User: I have a designed 80-residue minibinder against a bacterial gamma-glutamylcyclotransferase. How does it sit on the target?

Target: MKYFAYGSNMSVARLQERVPGAIPKGLFTLKGHSLKFHKVSNDGSGKCDCQFTGNCKDDVFGALFEIQEEDEAKLDRFEGYVHGYDKKTVTVSNCKDESFKAIMYFATKTDPSLQPYSWYMHHVIYGATEIGVPDDYLEFLRSVKCIDDPNTKREKRELAIYGSDTVDPIENL

Starting binder: QFFSRRELMERYRRSPAGRRLPREARRIFEELRRARGLPPDVVLAFLIRRGGNATIIVLLPRERSVRRFYIRPDGSFEEF

Here is the predicted structure of the unmutated complex.
């Protein structure tokens, strides 16, 4: 089955910690939706939401994954299904005019005053860069105002996956 | 540090030739290059390894393009 991720789960490394069998299928677009950071979460921050607008000029870029049917229950648990997210089937397409039906999670509890934590945006930007979103979409993500997580242990734990087995030979220190 | 295609190309132009890779990263990159018939000027831009899986981003400087690969646990490569 197909899964469309538009937030922190665009990071292959992050998703595979919860769904080890997830296979990346690349960059896809969902029309008629707008990316927001207003989903209420238990940690006091805003998380990504893919808000339906019905406007054909509104696009959300994301990663498509192939997952096993038994992995849907793992995603439901991780996403907090029925506790701030619900799920629906959407049609997503790529630049090759290939289209697929995929499951997607969307927010049921929102607060537009919330801001994402910087470690959460790190996952979103990492995943977006990994799948190759357009440059102007990446600039939009970088412009999103975020706040520091007062729980520094959580921040360190969340970002640890990028420091252990990562190689970036072009990267300056 | 996260880079667009444009930013990766700029960093490549500034990087000295002959950058040394860690042994495991070099092994994976050489296997990918052979398995996919990549041209000799291909550059490893990014690799992250989690368990038996890896995500690899390479630059093709002459083509000014970026290619992305996933390594399955069985060692096969898939482009995404």
């Amino acid at each position: 089955m197909k899964y469309f991720a538009y937030g922190s789960n665009m990071s292959v490394a992050r998703l595979q910690e919860r769904v080890p069998g997830a296979i990346p299928k690349g960059l896809f677009t969902l029309k008629g939706h707008s990316l927001k950071f207003h989903k209420v979460s238990n940690d006091g921050s805003g998380k990504c939401d893919c808000q339906f607008t019905g406007n054909c000029k509104d696009d959300v870029f994301g990663a498509l994954f192939e997952i096993q049917e038994e992995d849907e229950a793992k995603l439901d648990r991780f996403e907090g299904y029925v506790h701030g997210y619900d799920k629906k089937t959407v049609t997503v397409s790529n630049c090759k005019d290939e289209s697929f039906k995929a499951i997607m999670y969307f927010a049921t509890k929102t607060d537009p005053s919330l801001q994402p934590y910087s470690w959460y945006m790190h996952h979103v930007i990492y995943g977006a860069t990994e799948i190759g979103v357009p440059d102007d979409y990446l600039e939009f993500l970088r412009s999103v105002k975020c706040i520091d997580d007062p729980n520094t242990k959580r921040e360190k734990r969340e970002l640890a996956i990028y420091g252990s087995d990562t190689v970036d030979p072009i990267e300056n220190l | 540090q996260f880079f667009s295609r444009r930013e990766l190309m700029e960093r490549y132009r500034r990087s000295p030739a002959g950058r040394r890779l860690p042994r495991e990263a070099r092994r994976i990159f050489e296997e990918l290059r052979r398995a996919r018939g990549l041209p000799p000027d291909v550059v490893l831009a990014f690799l992250i390894r989690r368990g038996g899986n890896a995500t690899i981003i390479v630059l093709l400087p002459r083509e000014r393009s970026v290619r992305r690969f996933y390594i399955r646990p069985d060692g096969s490569f898939e482009e995404f």

Advisor: The binder's first strand pairs with a target loop, through backbone hydrogen bonds from L47 and R49 to target V167 and D165. Its N-terminal loop lies against the target helix carrying H122 and Y126, its first helix forms salt bridges, and its C-terminal end reaches target P24, K25 and G26. All structures and outcomes here come from computer prediction, not from experiment.

User: The starting design is the current lead, then. What does the binder mutation Y70E do?

Advisor: Computed binding goes down sharply. Y70, on the third strand, hydrogen-bonds to target Q16 and rests against I23 and P24. With glutamate, the binder has no reliable placement. A shorter, charged side chain probably cannot replace the ring on that nonpolar surface.

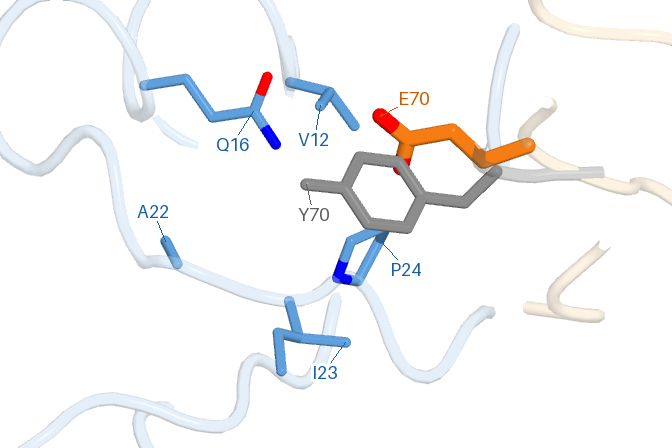
Y70E near target Q16, I23 and P24, with the old side chain gray, the new one orange and target residues blue. The close-ups each come from a single predicted structure, whose polar contacts are dashed; the text counts only contacts that most of the models share.

User: What about S4L, in the N-terminal loop?

Advisor: It is predicted to be strongly deleterious. S4 only grazes target D135, L138 and R142, and the mutant's position is uncertain. Those faint contacts explain little, though leucine may crowd a spot that suits a small polar residue.

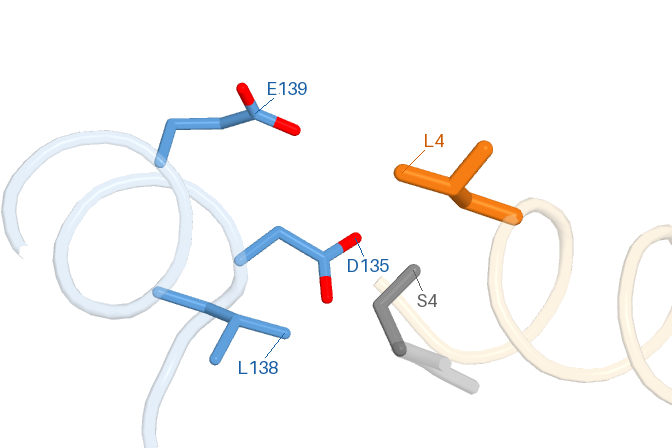
S4L beside target D135, L138 and E139.

User: And F2M/L8V/I48E together?

Advisor: The predicted effect is strongly negative, with no dependable pose. In the current lead, F2 lies against target H122, I125, Y126 and T129, L8 brushes I170, and I48 nestles against Y126 and Y162. Putting a charge beside those tyrosines could be costly, but this candidate cannot separate the three mutations.

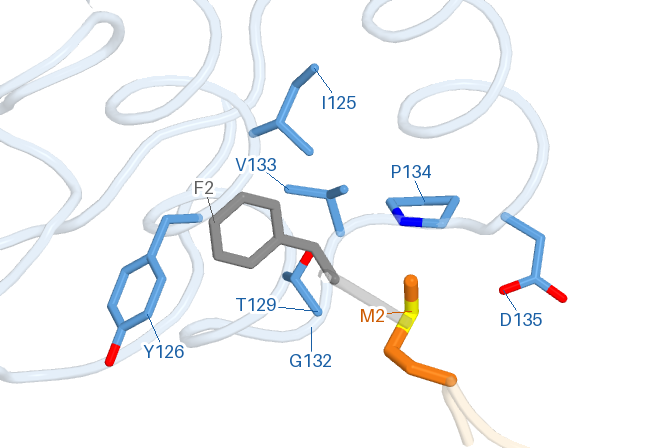
F2M, one of the three mutations, near target I125, Y126 and T129.

User: How does F2E fare alone?

Advisor: It is predicted to diminish binding. Besides its packing, F2 makes a backbone hydrogen bond to target R142. The mutant cannot be placed with confidence, perhaps because a carboxylate is poorly suited to the largely nonpolar patch around target I125 and Y126.

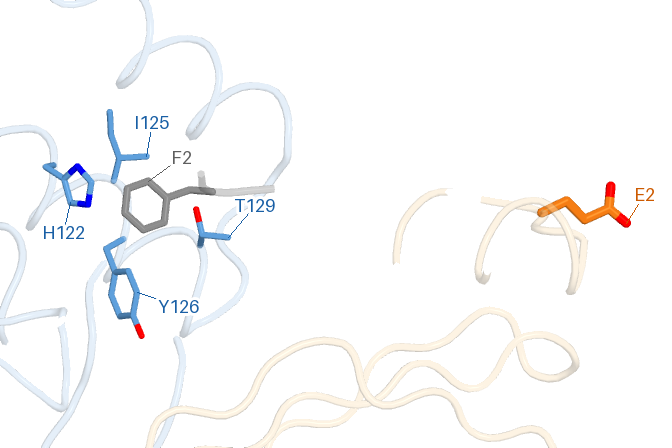
F2E with target H122, I125, Y126 and T129.

User: What happens with P22N?

Advisor: The complex is predicted to be greatly destabilized. P22, in the loop before the binder's second helix, leans on target V167. Asparagine leaves the docking unresolved, plausibly because it gives up both a nonpolar contact and proline's backbone rigidity.

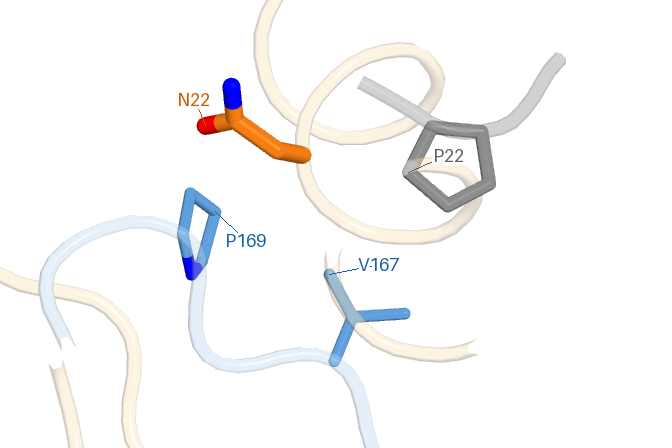
P22N near target V167 and P169.

User: And I57F, on the second strand?

Advisor: Computed binding goes down. I57 has only a glancing contact with target E130, and no trustworthy pose emerges with phenylalanine. The larger ring might disturb nearby packing, but the contacts do not settle it.

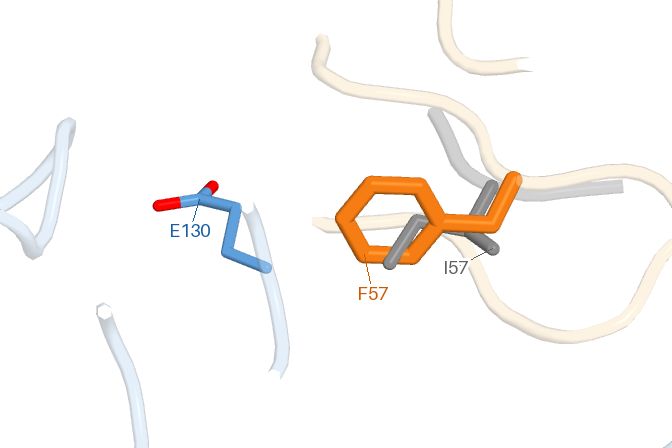
I57F beside target E130.

User: What does F2P/F46R/E78N do?

Advisor: It is predicted to be beneficial and becomes the current lead. F46, on the first strand, packed against target Y126 and D168. R46 still lies against Y126, hydrogen-bonds to its backbone and forms a salt bridge with target E130, so arginine seems suited to this mixed aromatic and acidic site. On the fourth strand, N78 trades a salt bridge with target K25 for a hydrogen bond to the P24 backbone. P2 has no consistent contact here, and binder T55 loses its hydrogen bond to E130. No single mutation can be credited.

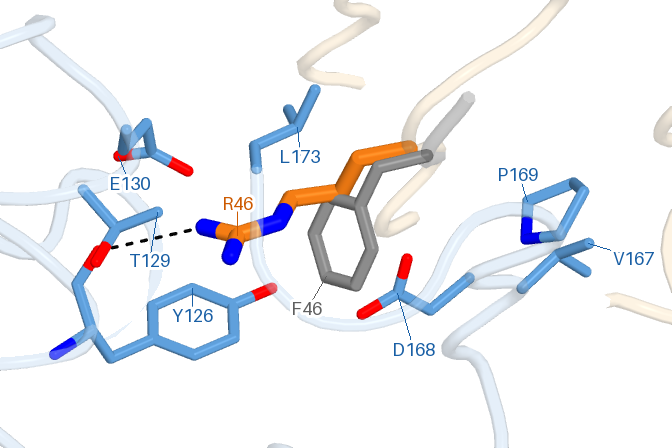
F46R, one of the three mutations, near target Y126, T129, E130 and D168.

User: On that new lead, what about F80K?

Advisor: Computed binding drops steeply. F80, the binder's C-terminal residue, covers target P24, K25 and G26. With lysine the arrangement becomes uncertain, possibly because the flat ring is gone and a positive charge approaches K25.

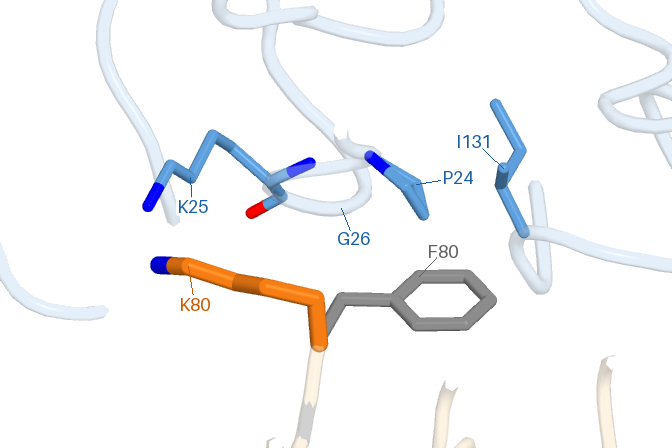
F80K with target P24, K25, G26 and I131.

User: How about R68M?

Advisor: It is predicted to destabilize the complex severely. R68, on the third strand, hydrogen-bonds to the backbone of target E130 and lies along I131. The mutant has no reliable pose. Methionine could offer similar packing but cannot donate that hydrogen bond, which is a likely cause.

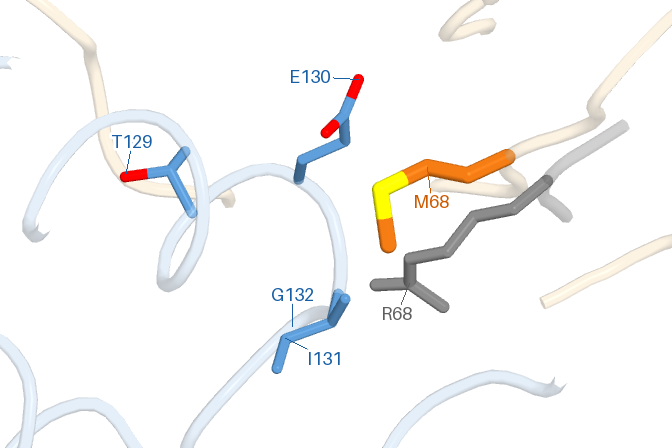
R68M near target T129, E130, I131 and G132.

User: And F80D?

Advisor: The predicted effect is strongly negative, and the docking is again unclear. Aspartate could in principle pair with target K25, so reversing the charge appears not to compensate for losing the ring against P24, K25 and G26.

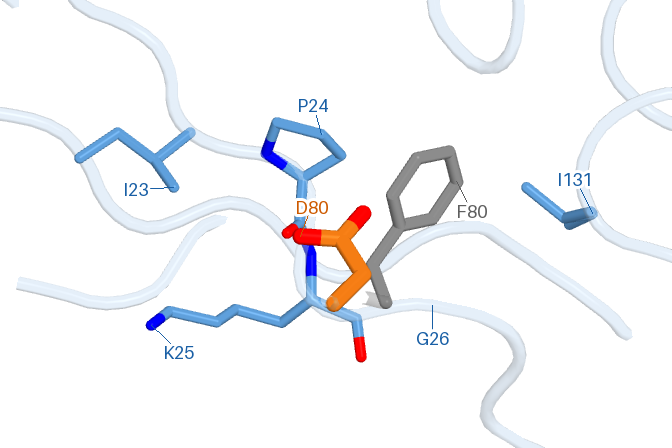
F80D with target P24, K25, G26 and I131.

User: What does T55F do?

Advisor: It is predicted to diminish binding greatly. T55, on the second strand, sits against target E130, and the mutant finds no convincing placement. Phenylalanine may be too bulky there, and it lacks a hydroxyl to offer the carboxylate.

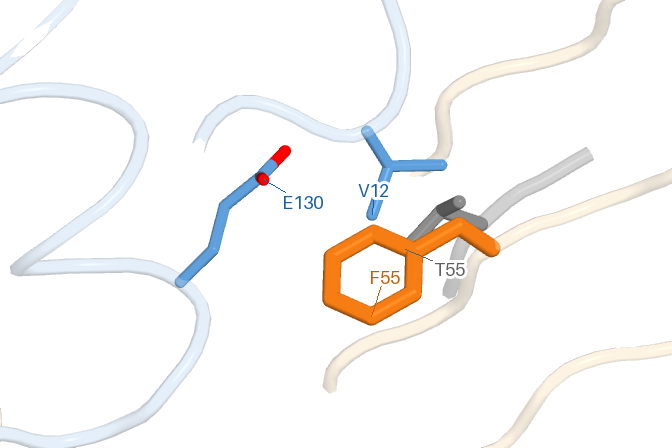
T55F near target V12 and E130.

User: What about F80Q?

Advisor: Computed binding goes far down, once more without a dependable pose. Positive, negative and neutral polar replacements all fare badly, which suggests that the surface at target P24 to G26 favors a broad nonpolar side chain.

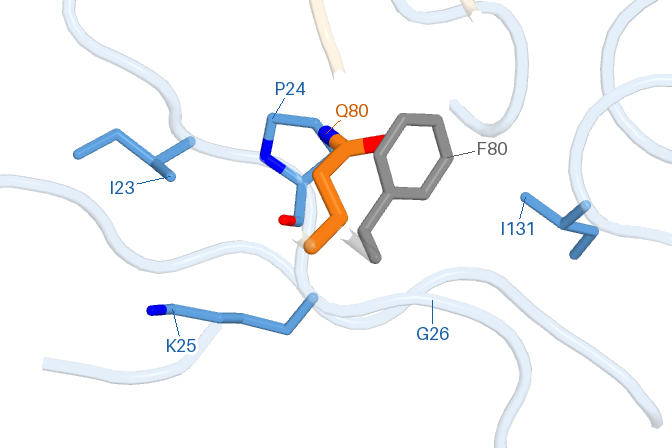
F80Q with target I23, P24, K25 and G26.

User: And R49H/Y70Q/N78R?

Advisor: Together they are predicted to be highly deleterious, leaving the binder's position in doubt. In the current lead, R49 pairs through its backbone with target D165, Y70 contacts Q16 and P24, and N78 hydrogen-bonds to the P24 backbone. Losing the tyrosine ring fits the Y70E result, and arginine might repel target K25, but the blame cannot be assigned.

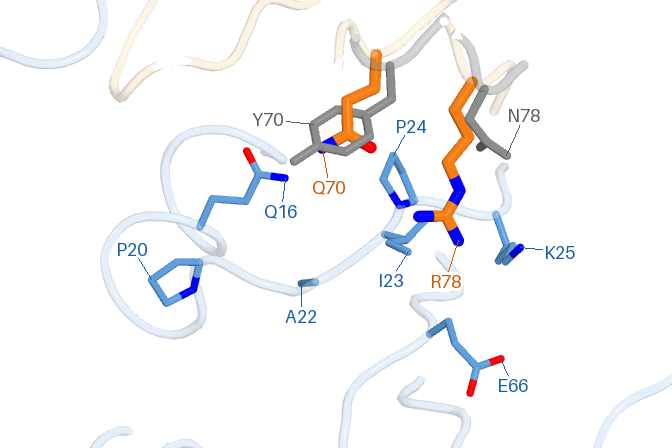
Y70Q/N78R, two of the three mutations, near target Q16, P24 and K25.

User: What about R36A, in the second helix?

Advisor: Computed binding goes up, and this candidate becomes the current lead. Neither arginine nor alanine touches the target consistently. Elsewhere, binder F80 gains contact with target E130 while binder R46 loses its salt bridge to it. These changes do not explain the gain, which may be indirect.

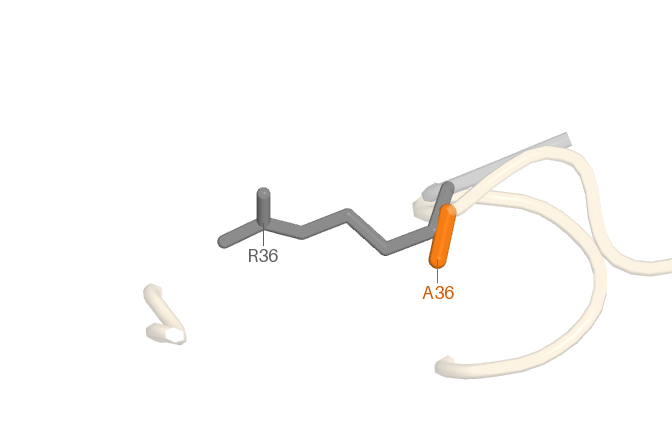
R36A, with no target residue close enough to draw.

User: And R5E, at the start of the first helix?

Advisor: It is predicted to boost binding greatly, so it is carried forward in the current lead. R5 had no stable contact, and E5 just skims target G132. Binder P2 gains packing against target H122, and binder R11 and R46 gain hydrogen bonds to the backbones of I170 and Y126. Binder S15, V43 and R50 lose some packing. Glutamate often stabilizes a helix's N-terminal end, so it may help by steadying this part of the binder.

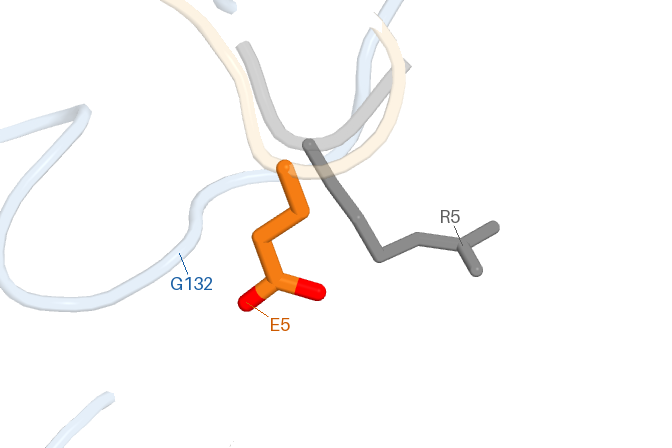
R5E beside target G132.

User: What does F3Y/E5M/L44K do?

Advisor: The predicted effect is strongly negative, and the binder shifts. F3 packed against target E171 and hydrogen-bonded to it through the backbone, whereas Y3 and M5 make no lasting contact. L44 rested on target P169, while K44 only brushes I170 and L173. Binder P2 leaves target H122, I125 and Y126, and new hydrogen bonds to T166 and D168 apparently do not compensate. Any of the three mutations could contribute.

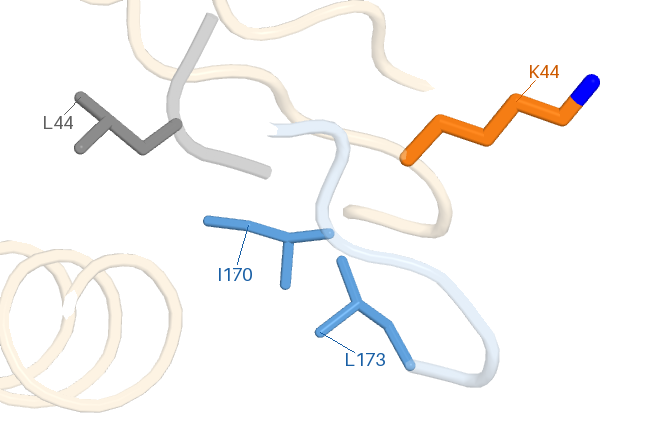
L44K, one of the three mutations, near target I170 and L173.

User: How does P22E fare?

Advisor: It is predicted to destabilize the complex substantially. The contact with target V167 disappears and the binder moves, gaining contacts with target I161, S164 and E130 while its P2 lifts off H122, I125 and Y126. As with asparagine, a more flexible, polar residue seems a poor substitute for proline here.

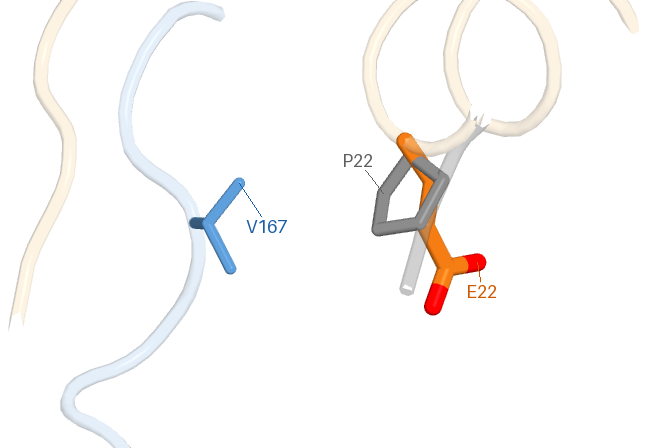
P22E beside target V167.

User: And R46N?

Advisor: Computed binding goes down. R46 packs against target Y126, E130 and D168 and hydrogen-bonds to T129 and the Y126 backbone. N46 makes only a hydrogen bond to Y126, probably because it is too short to span the site. This supports arginine over asparagine, though it does not isolate the effect of F46R.

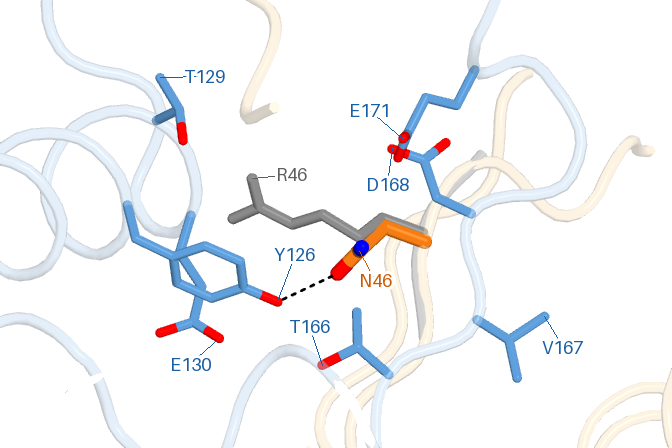
R46N near target Y126, T129, E130 and D168.

User: Which design comes out best overall?

Advisor: The one carrying F2P/R5E/R36A/F46R/E78N. Its predicted binding is far better than the starting design's, and its interface is modelled with confidence.

Final binder: QPFSERELMERYRRSPAGRRLPREARRIFEELRRAAGLPPDVVLARLIRRGGNATIIVLLPRERSVRRFYIRPDGSFNEF

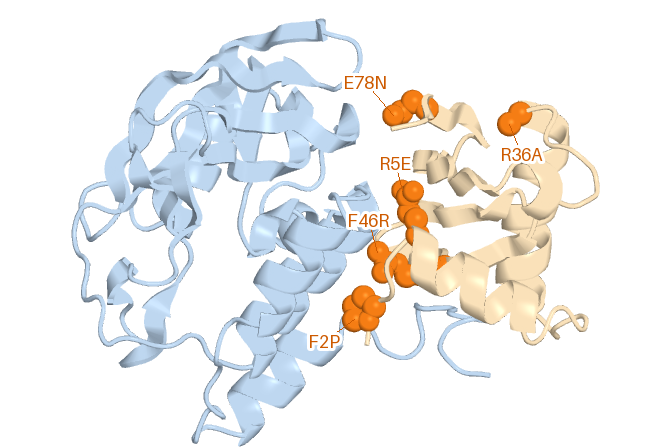
The final complex, with the target pale blue, the binder pale orange and the side chains that differ from the start as orange spheres.

User: What does this target want from a binder?

Advisor: The predictions favor keeping the backbone pairing of binder L47 and R49 with target V167 and D165, surrounded by nonpolar contacts. Binder P22 on target V167 and F80 on P24 to G26 have the firmest support, since every polar replacement tried fares much worse. Y70 also appears to need its ring, against target P24 and Q16. Binder L44 on target P169 and I48 on Y126 and Y162 supply further packing, although they are changed only in combinations.

Around target Y126 to I131, the predictions favor long hydrogen-bond donors at binder positions 46 and 68, both arginine, with a small threonine at 55. Proline at binder position 2 ends up against the target helix, so an aromatic ring seems unnecessary there. At the edge of the interface and beyond, glutamate at 5 and alanine at 36 are favored over arginine, probably for indirect reasons.

They disfavor glutamate at binder positions 2 and 70, polar residues at 22 and 80, asparagine at 46, methionine at 68, and the bulkier side chains tried at 4, 55 and 57.